# An antibody Fv against a bacterial MoaD/ThiS family protein

The starting design is an antibody Fv whose heavy and light chains meet around the C-terminal tail of its target, a bacterial MoaD/ThiS family protein. All structures here are computed, and every stated effect on binding comes from calculation rather than experiment.

Target sequence: MISDHSPLGFLQTLRGKIAMKIEIEFIGFPVIYDLFPEGRHPYSFPGNSIPQLVEDLIVRYGQRLEEALRETGTKRMDPTILVRINGKFISKEEIAGWELGEGDQLTFLKLLAGG

Starting design: VH: QVQLTESGPGLVAPSQSLSITCTVSGFSHTFFIIHWVRQPPGKGLEWLVVIIEDDYKIYNSALKSRLSISKDNSKSQVFLKMNSLQTDDTAMYYCARMHYPDYWGQGTTLTVSS VL: DIELTQSPATLSVTPGDSVSLSCRASQSVNKYLHWYQQKSHESPRLLIKYAKYLASGIPSRFSGSGSGTDFTLSINSVETEDFGMYFCQQVRDMPYTFGGGTKLEIK

Folding the sequences together gives this model.
Amino acid sequence: MISDHSPLGFLQTLRGKIAMKIEIEFIGFPVIYDLFPEGRHPYSFPGNSIPQLVEDLIVRYGQRLEEALRETGTKRMDPTILVRINGKFISKEEIAGWELGEGDQLTFLKLLAGG
Amino acid sequence: QVQLTESGPGLVAPSQSLSITCTVSGFSHTFFIIHWVRQPPGKGLEWLVVIIEDDYKIYNSALKSRLSISKDNSKSQVFLKMNSLQTDDTAMYYCARMHYPDYWGQGTTLTVSS
Amino acid sequence: DIELTQSPATLSVTPGDSVSLSCRASQSVNKYLHWYQQKSHESPRLLIKYAKYLASGIPSRFSGSGSGTDFTLSINSVETEDFGMYFCQQVRDMPYTFGGGTKLEIK
């Protein structure tokens, strides 16, 4: 008789639940290069929006990601960051409402000296 | 060691067009972001344009109608074109990678004179 | 466009003096302000990034401070190699405007 209270069964259920799977890339972010080297990186997070992705990155990687991605002293994205999705830059006005899809390729990009 | 080198025509008559080439060497990958900045003699710096690896371009809006930028990744070259030149376009023209660390070419002088 | 006003336009000093250069923005640029040095007949080079962080290879006699609209570049004990032009650049909003520069010259 196998227990249905297994911690392993519970964890597998959570792992299969509503995780968005995308690829992310950081261009012009030298201070986080050890976490996200140049190139695309598979990333899974709960949700489907860019704000939810940013929040998950900050929760998972802490202050270095917060400082990289947010305007100091606010919860807004750093206004110098451009967002590119599947090879197309989206406007800053579109970021908060953008719905990500499975397998999307998202780039956070800074054009001038970061870091 | 990354190196940027500008080459251009030097002297051009008013109303003509300019084409300047930035050649990038010492870069081992295809992803680069190149800015153009100009400096009139004895004056300050003016940011002109940036080109990104996917041929995406962002222009200084004051000059957008006269500027175009393109690149040739196989030659590691970026091309700046400016139309309808006037004497106040006389300046040193720099290409630069403005990531950290920054790399600047030594500049090429454009003189617009009859 | 965000305008940057640098003052003074010219600063005449003797080597060994300590100096401060001002950059004032027409609206807040938060921390997104860089400083460049340009010696005579040379290309610009980055000195200070994000208002206060020294670029690689820049001597510790250089420092930056400020946030929002008011920024200062300080040089403790000016050396003869420091004479030249100094430009601030805001990097918050396009176009990435530069200040008019401060000329640091020998007295």

Residues are numbered sequentially along each chain, not by an antibody convention. The target's last strand, bearing Leu109 and Lys110, runs into a tail of Leu111, Leu112, Ala113, Gly114 and Gly115. Both chains touch these residues and hydrogen-bond to their backbone. On one flank, the heavy chain reaches target Arg84 and Phe89; on the other, the light chain meets target Glu71 and the loop from Asp78 to Thr80. Each trial mutates the parent sequence, meaning the best design so far.

## The acidic loop and the tail backbone

Trial 1 changes light tyrosine 32 to asparagine. Assuming the binder acquires this mutation, the complex is predicted to be less stable. In the parent sequence, this CDR-L1 tyrosine hydrogen-bonds to target Asp78 and lies against Asp78, Pro79 and Thr80. Asparagine can also donate a hydrogen bond, but it is shorter and has no ring to cover the loop. The variant yields no reliable pose, so that explanation is an inference.

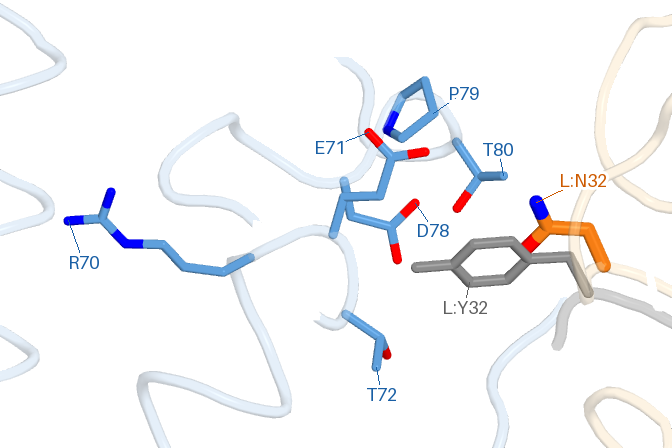
Light tyrosine 32 to asparagine near target Asp78, Pro79 and Thr80, with the old side chain gray, the new one orange and the target's residues blue. In every panel, a dashed line is a polar contact in that particular model; the text counts only contacts that most of the models share.

Trial 2 changes heavy histidine 99 to valine. The variant looks, in the prediction, like a worse binder than the parent sequence. The histidine, in CDR-H3, hydrogen-bonds to the backbone of target Lys110. A valine side chain cannot do this, and its branching close to the main chain may constrain the loop. Where the variant would sit is uncertain.

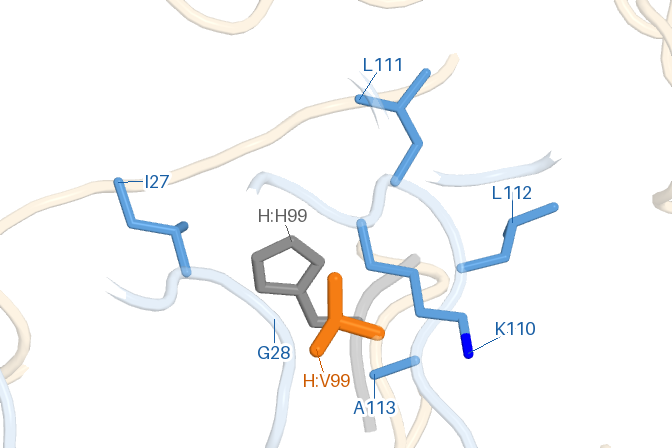
Heavy histidine 99 to valine, with target Lys110 through Ala113.

Trial 3 changes light tyrosine 32 to leucine. When placed in the parent sequence, this mutation shifts predicted binding unfavorably. Leucine offers a hydrophobic surface that could suit target Pro79, but nothing to replace the hydrogen bond to Asp78. The model cannot place the variant with confidence, though the result suggests that nonpolar bulk alone is insufficient here.

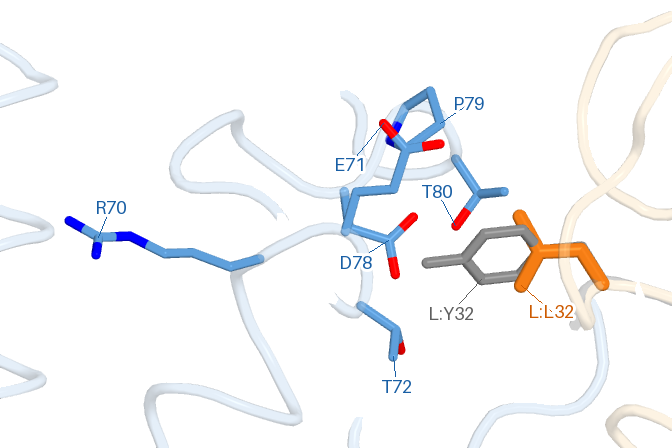
Light tyrosine 32 to leucine, laid onto the earlier design's pose beside target Asp78, Pro79 and Thr80.

## The flank at target Phe89

Trial 4 changes heavy tyrosine 56 to lysine. According to the structural model, this decreases binding to the target. Tyr56, in CDR-H2, rests against target Phe89, ring against ring. Lysine substitutes a flexible chain with a charged tip, which is probably a poorer cover for a nonpolar ring. No dependable arrangement emerges for the variant.

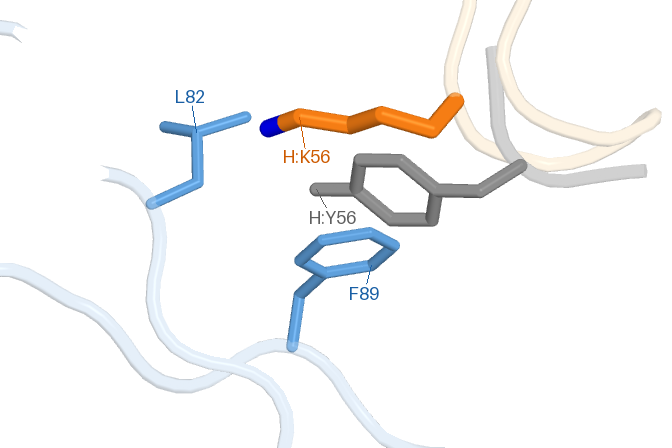
Heavy tyrosine 56 to lysine, with target Leu82 and Phe89.

Trial 5 changes heavy tyrosine 56 to arginine. With this mutation, the complex is expected to be less stable. Arginine's flat guanidinium group can stack on aromatic rings, yet it also brings positive charge to a flank that holds target Arg84. With the pose again unresolved, repulsion is only a possibility. Taken together, lysine and arginine suggest that target Phe89 prefers a neutral ring to a cation.

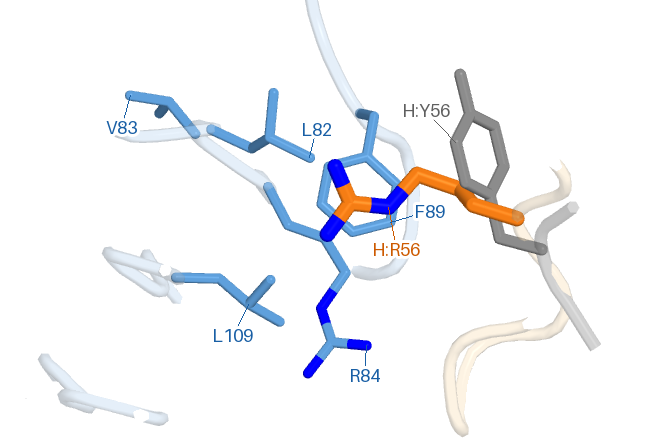
Heavy tyrosine 56 to arginine, laid onto the earlier design's pose near target Leu82, Arg84 and Phe89.

## The leucine-rich center and the light-chain rim

Trial 6 changes heavy histidine 35 to valine. The modelled variant appears to be a weaker binder than the parent sequence. His35, in CDR-H1, touches target Leu111 and Leu112 and hydrogen-bonds to the Leu111 backbone. Valine matches the leucines' hydrophobic character, but it is shorter and could leave that backbone without a partner. Its own contacts cannot be assigned reliably.

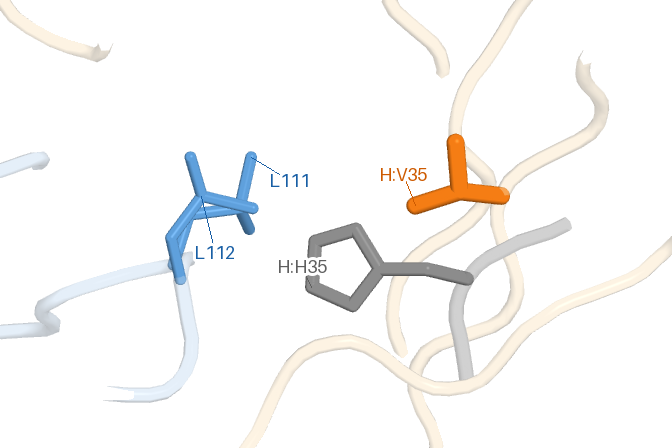
Heavy histidine 35 to valine, with target Leu111 and Leu112.

Trial 7 changes light tyrosine 32 to valine. Introduced into the parent sequence, it moves computed binding in an unfavorable direction. Valine has neither the reach nor the hydroxyl of tyrosine, and the variant's position is left in doubt. Asparagine, leucine and valine all fall short, which suggests that the target's Asp78 loop needs a broad ring and a hydrogen-bond donor together.

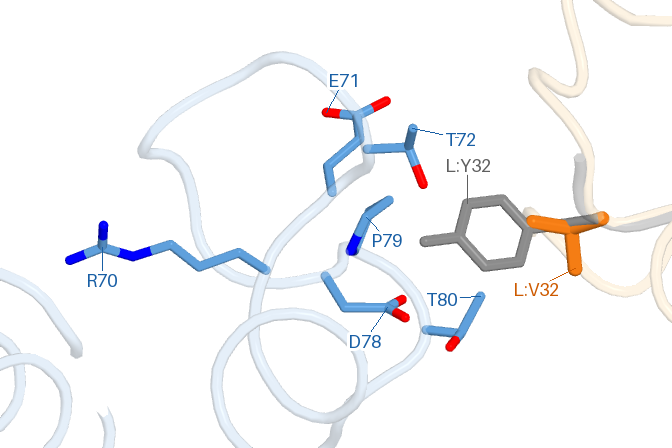
Light tyrosine 32 to valine, laid onto the earlier design's pose beside target Asp78, Pro79 and Thr80.

Trial 8 changes heavy histidine 99 to isoleucine. The structural model predicts reduced binding. Like valine, isoleucine is branched near the main chain and cannot reproduce histidine's bond to the backbone of target Lys110. No trustworthy pose is found, but the extra carbon evidently does not compensate, despite the target leucines nearby.

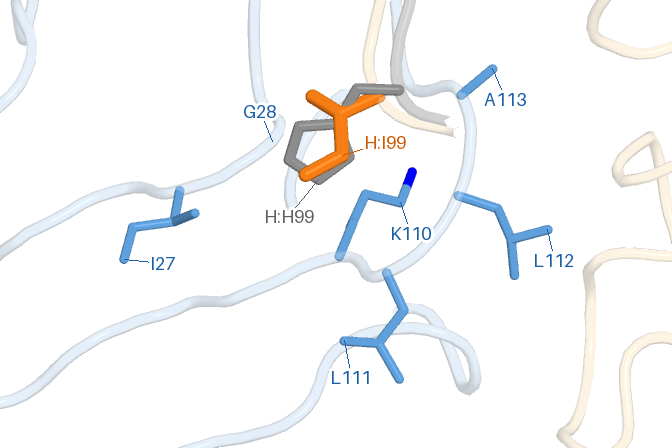
Heavy histidine 99 to isoleucine, laid onto the earlier design's pose with target Lys110 through Ala113.

Trial 9 changes heavy histidine 35 to methionine. Should the binder take on this mutation, the predicted complex is less stable. Methionine is longer and more adaptable than valine, yet it too is a poor hydrogen-bond partner for the backbone of target Leu111. Although its placement is uncertain, both replacements point to a role for histidine's polar ring in this parent sequence.

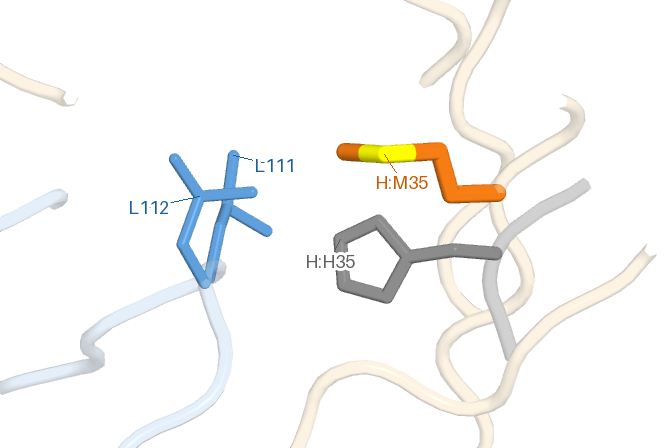
Heavy histidine 35 to methionine, with target Leu111 and Leu112.

Trial 10 changes heavy isoleucine 33 to serine. This variant is computed to be a poorer binder than the parent sequence. Ile33, in CDR-H1, nestles against target Leu109 and Leu111. A small polar serine would probably leave both leucines less well covered, though the model settles on no clear complex to show it.

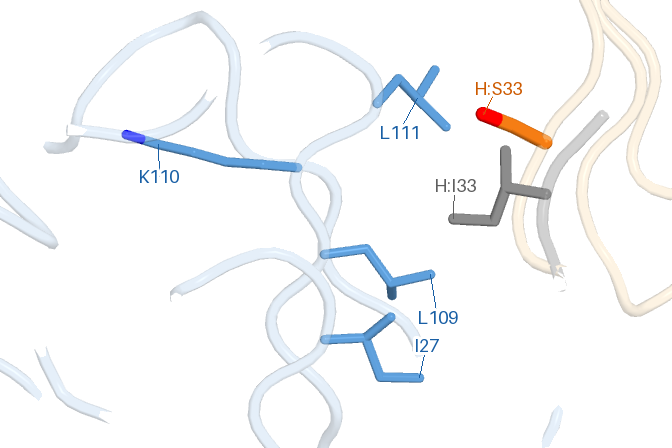
Heavy isoleucine 33 to serine, with target Leu109 and Leu111.

Trial 11 changes light arginine 92 to glutamine. In the parent sequence, this mutation has an unfavorable predicted effect on binding. Arg92, in CDR-L3, forms a salt bridge with target Glu71 and leans on Pro79. Glutamine remains polar but is shorter and neutral, so loss of the charge pairing is a plausible cause. The variant's geometry is too uncertain to confirm this.

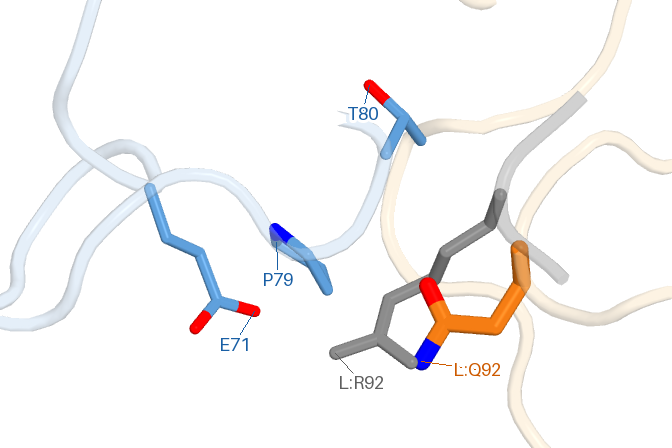
Light arginine 92 to glutamine, with target Glu71, Pro79 and Thr80.

## CDR-H3 and CDR-L3 along the tail

Trial 12 changes heavy histidine 99 to glycine. According to the structural model, this increases binding, and the variant becomes the parent sequence. The histidine's bond to target Lys110 goes, and glycine only grazes Leu112 and Ala113. Next door, heavy Tyr100 trades its packing on target Ala113 for a backbone-to-backbone hydrogen bond there and a contact with Gly114. Heavy Tyr56 gains target Leu111, while heavy Ile52 leaves Phe89 and light Tyr50 loses its bond to the Ala113 backbone. Glycine may give the loop room and flexibility to follow the tail, which valine and isoleucine would not.

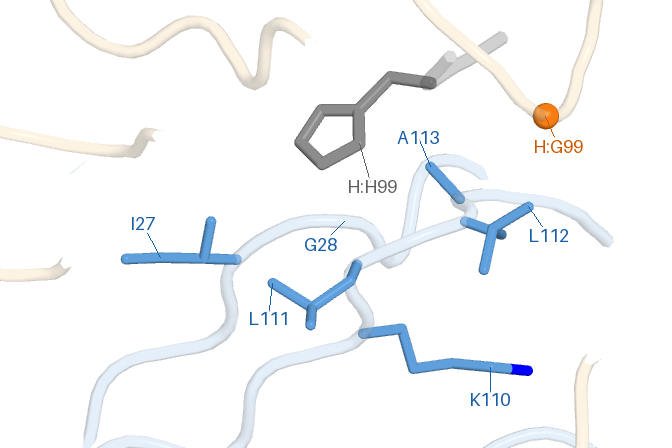
Heavy histidine 99 to glycine, with target Lys110 through Ala113.

Trial 13 changes heavy glycine 99 to tyrosine. Assuming the binder acquires it, the complex is expected to be less stable, so glycine stays. The ring presses on target Leu112, and light Tyr50 gains contact with Gly114 and a hydrogen bond to Lys110. However, heavy Tyr56 loses target Leu82 and Leu111, and heavy Thr30 loses a hydrogen bond to Glu38. Bulk here seems to buy local contact at the expense of the heavy chain's wider fit.

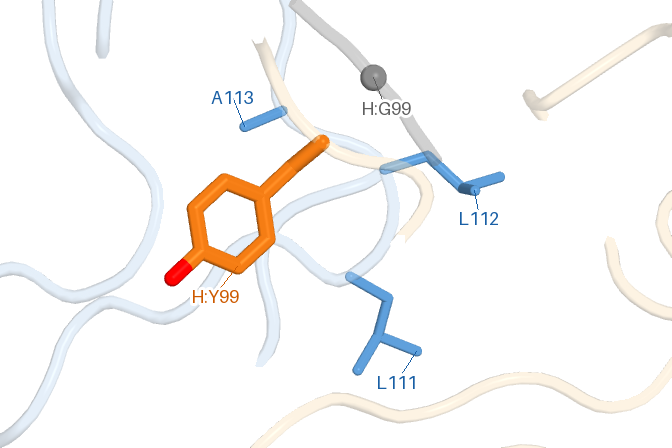
Heavy glycine 99 to tyrosine, with target Leu111, Leu112 and Ala113.

Trial 14 changes light valine 91 to glycine. The variant looks like a better binder in the model, and the mutation is carried forward. The CDR-L3 valine sits against target Leu112, whereas glycine merely brushes Leu112 and Thr80. Heavy Ile52 regains target Phe89 and light Tyr50 hydrogen-bonds to Lys110, but heavy His35 parts from Leu112 and heavy Tyr56 from Leu111. These exchanges do not clearly explain the gain; relief of crowding around the tail is one possibility.

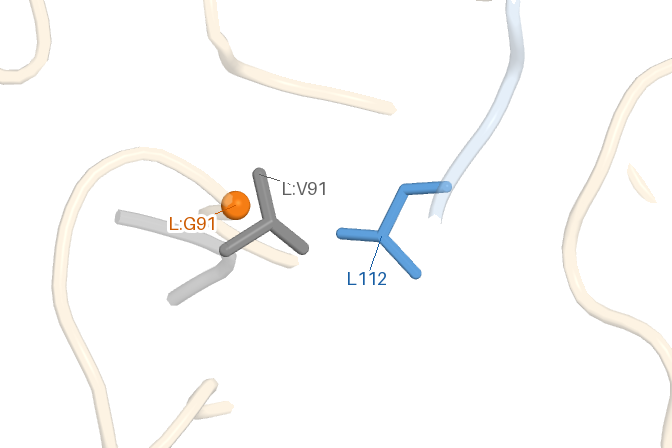
Light valine 91 to glycine, with target Leu112.

Trial 15 changes light tyrosine 96 to tryptophan. Placed in the parent sequence, it produces a large favorable shift in predicted binding and is kept. The CDR-L3 tyrosine touches target Leu112, but the broader tryptophan meets Leu111 instead. Heavy His35 gives up its packing and hydrogen bond with Leu111, and heavy Met98 leaves Leu112. Meanwhile, heavy Gly99 forms a backbone-to-backbone hydrogen bond with target Ala113, and heavy Tyr100 reaches Ile27 and Gly28. The indole appears to reseat the tail. It is tested only with both new glycines present and may depend on the space they leave.

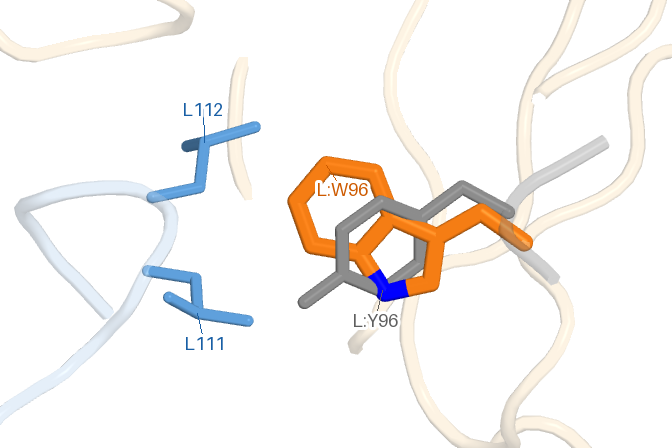
Light tyrosine 96 to tryptophan, with target Leu111 and Leu112.

Trial 16 changes heavy tyrosine 100 to aspartate. The structural model indicates decreased binding, and the tyrosine is retained. In the parent sequence, Tyr100 hydrogen-bonds to the backbones of target Ile27 and Lys110 and fits against Ile27, Gly28 and Lys110 through Ala113. Aspartate makes only glancing contact with Ala113 and Gly114. Heavy His35 and Met98 return to the tail, but heavy Val50 loses target Leu111, heavy Gly99 its bond to Ala113, and light Lys31 its bond to Gly115. A short, charged side chain apparently cannot fill this site of backbone and nonpolar surface.

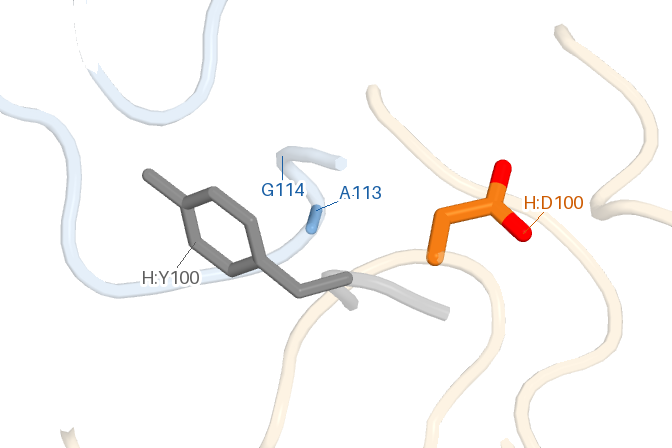
Heavy tyrosine 100 to aspartate, with the old binder laid onto the new pose beside target Ala113 and Gly114.

## The interface as a whole

The best design combines heavy histidine 99 to glycine, light valine 91 to glycine and light tyrosine 96 to tryptophan. Its predicted binding is far better than that of the starting design, and its interface is modelled with confidence.

Final design: VH: QVQLTESGPGLVAPSQSLSITCTVSGFSHTFFIIHWVRQPPGKGLEWLVVIIEDDYKIYNSALKSRLSISKDNSKSQVFLKMNSLQTDDTAMYYCARMGYPDYWGQGTTLTVSS VL: DIELTQSPATLSVTPGDSVSLSCRASQSVNKYLHWYQQKSHESPRLLIKYAKYLASGIPSRFSGSGSGTDFTLSINSVETEDFGMYFCQQGRDMPWTFGGGTKLEIK

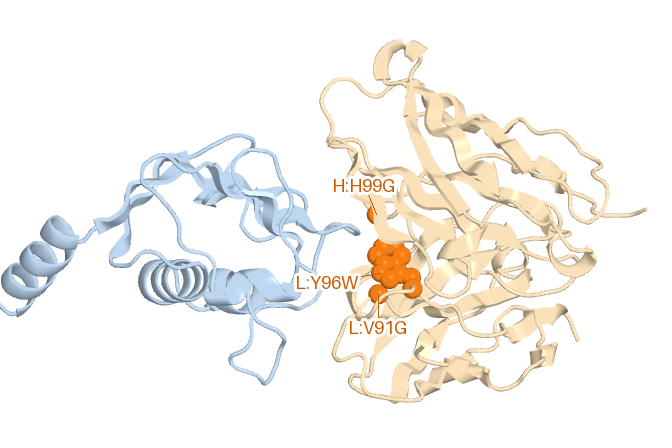
The whole final complex, with the target pale blue, the binder pale orange and the side chains that differ from the start as orange spheres.

The predictions favor a binder that encloses the target's tail with nonpolar surfaces while hydrogen-bonding to its backbone. Target Leu111 is best served by tryptophan at light 96, alongside hydrophobic heavy Ile33 and Val50. Heavy Tyr100 bridges the tail and target Ile27, and light Tyr50 follows the tail to its end. At heavy 99 and light 91, glycine is favored, probably because it leaves room.

On the flanks, trials in the starting design favor an aromatic hydrogen-bond donor at light 32 for the target's Asp78 loop, a positive charge at light 92 for Glu71, and a neutral ring at heavy 56 for Phe89. Histidine is preferred to valine or methionine at heavy 35 in that design, although its contacts disappear from the final interface.

The predictions argue against bulky or branched side chains at heavy 99, cations at heavy 56, smaller nonaromatic residues at light 32, and short polar replacements at heavy 33 or heavy 100.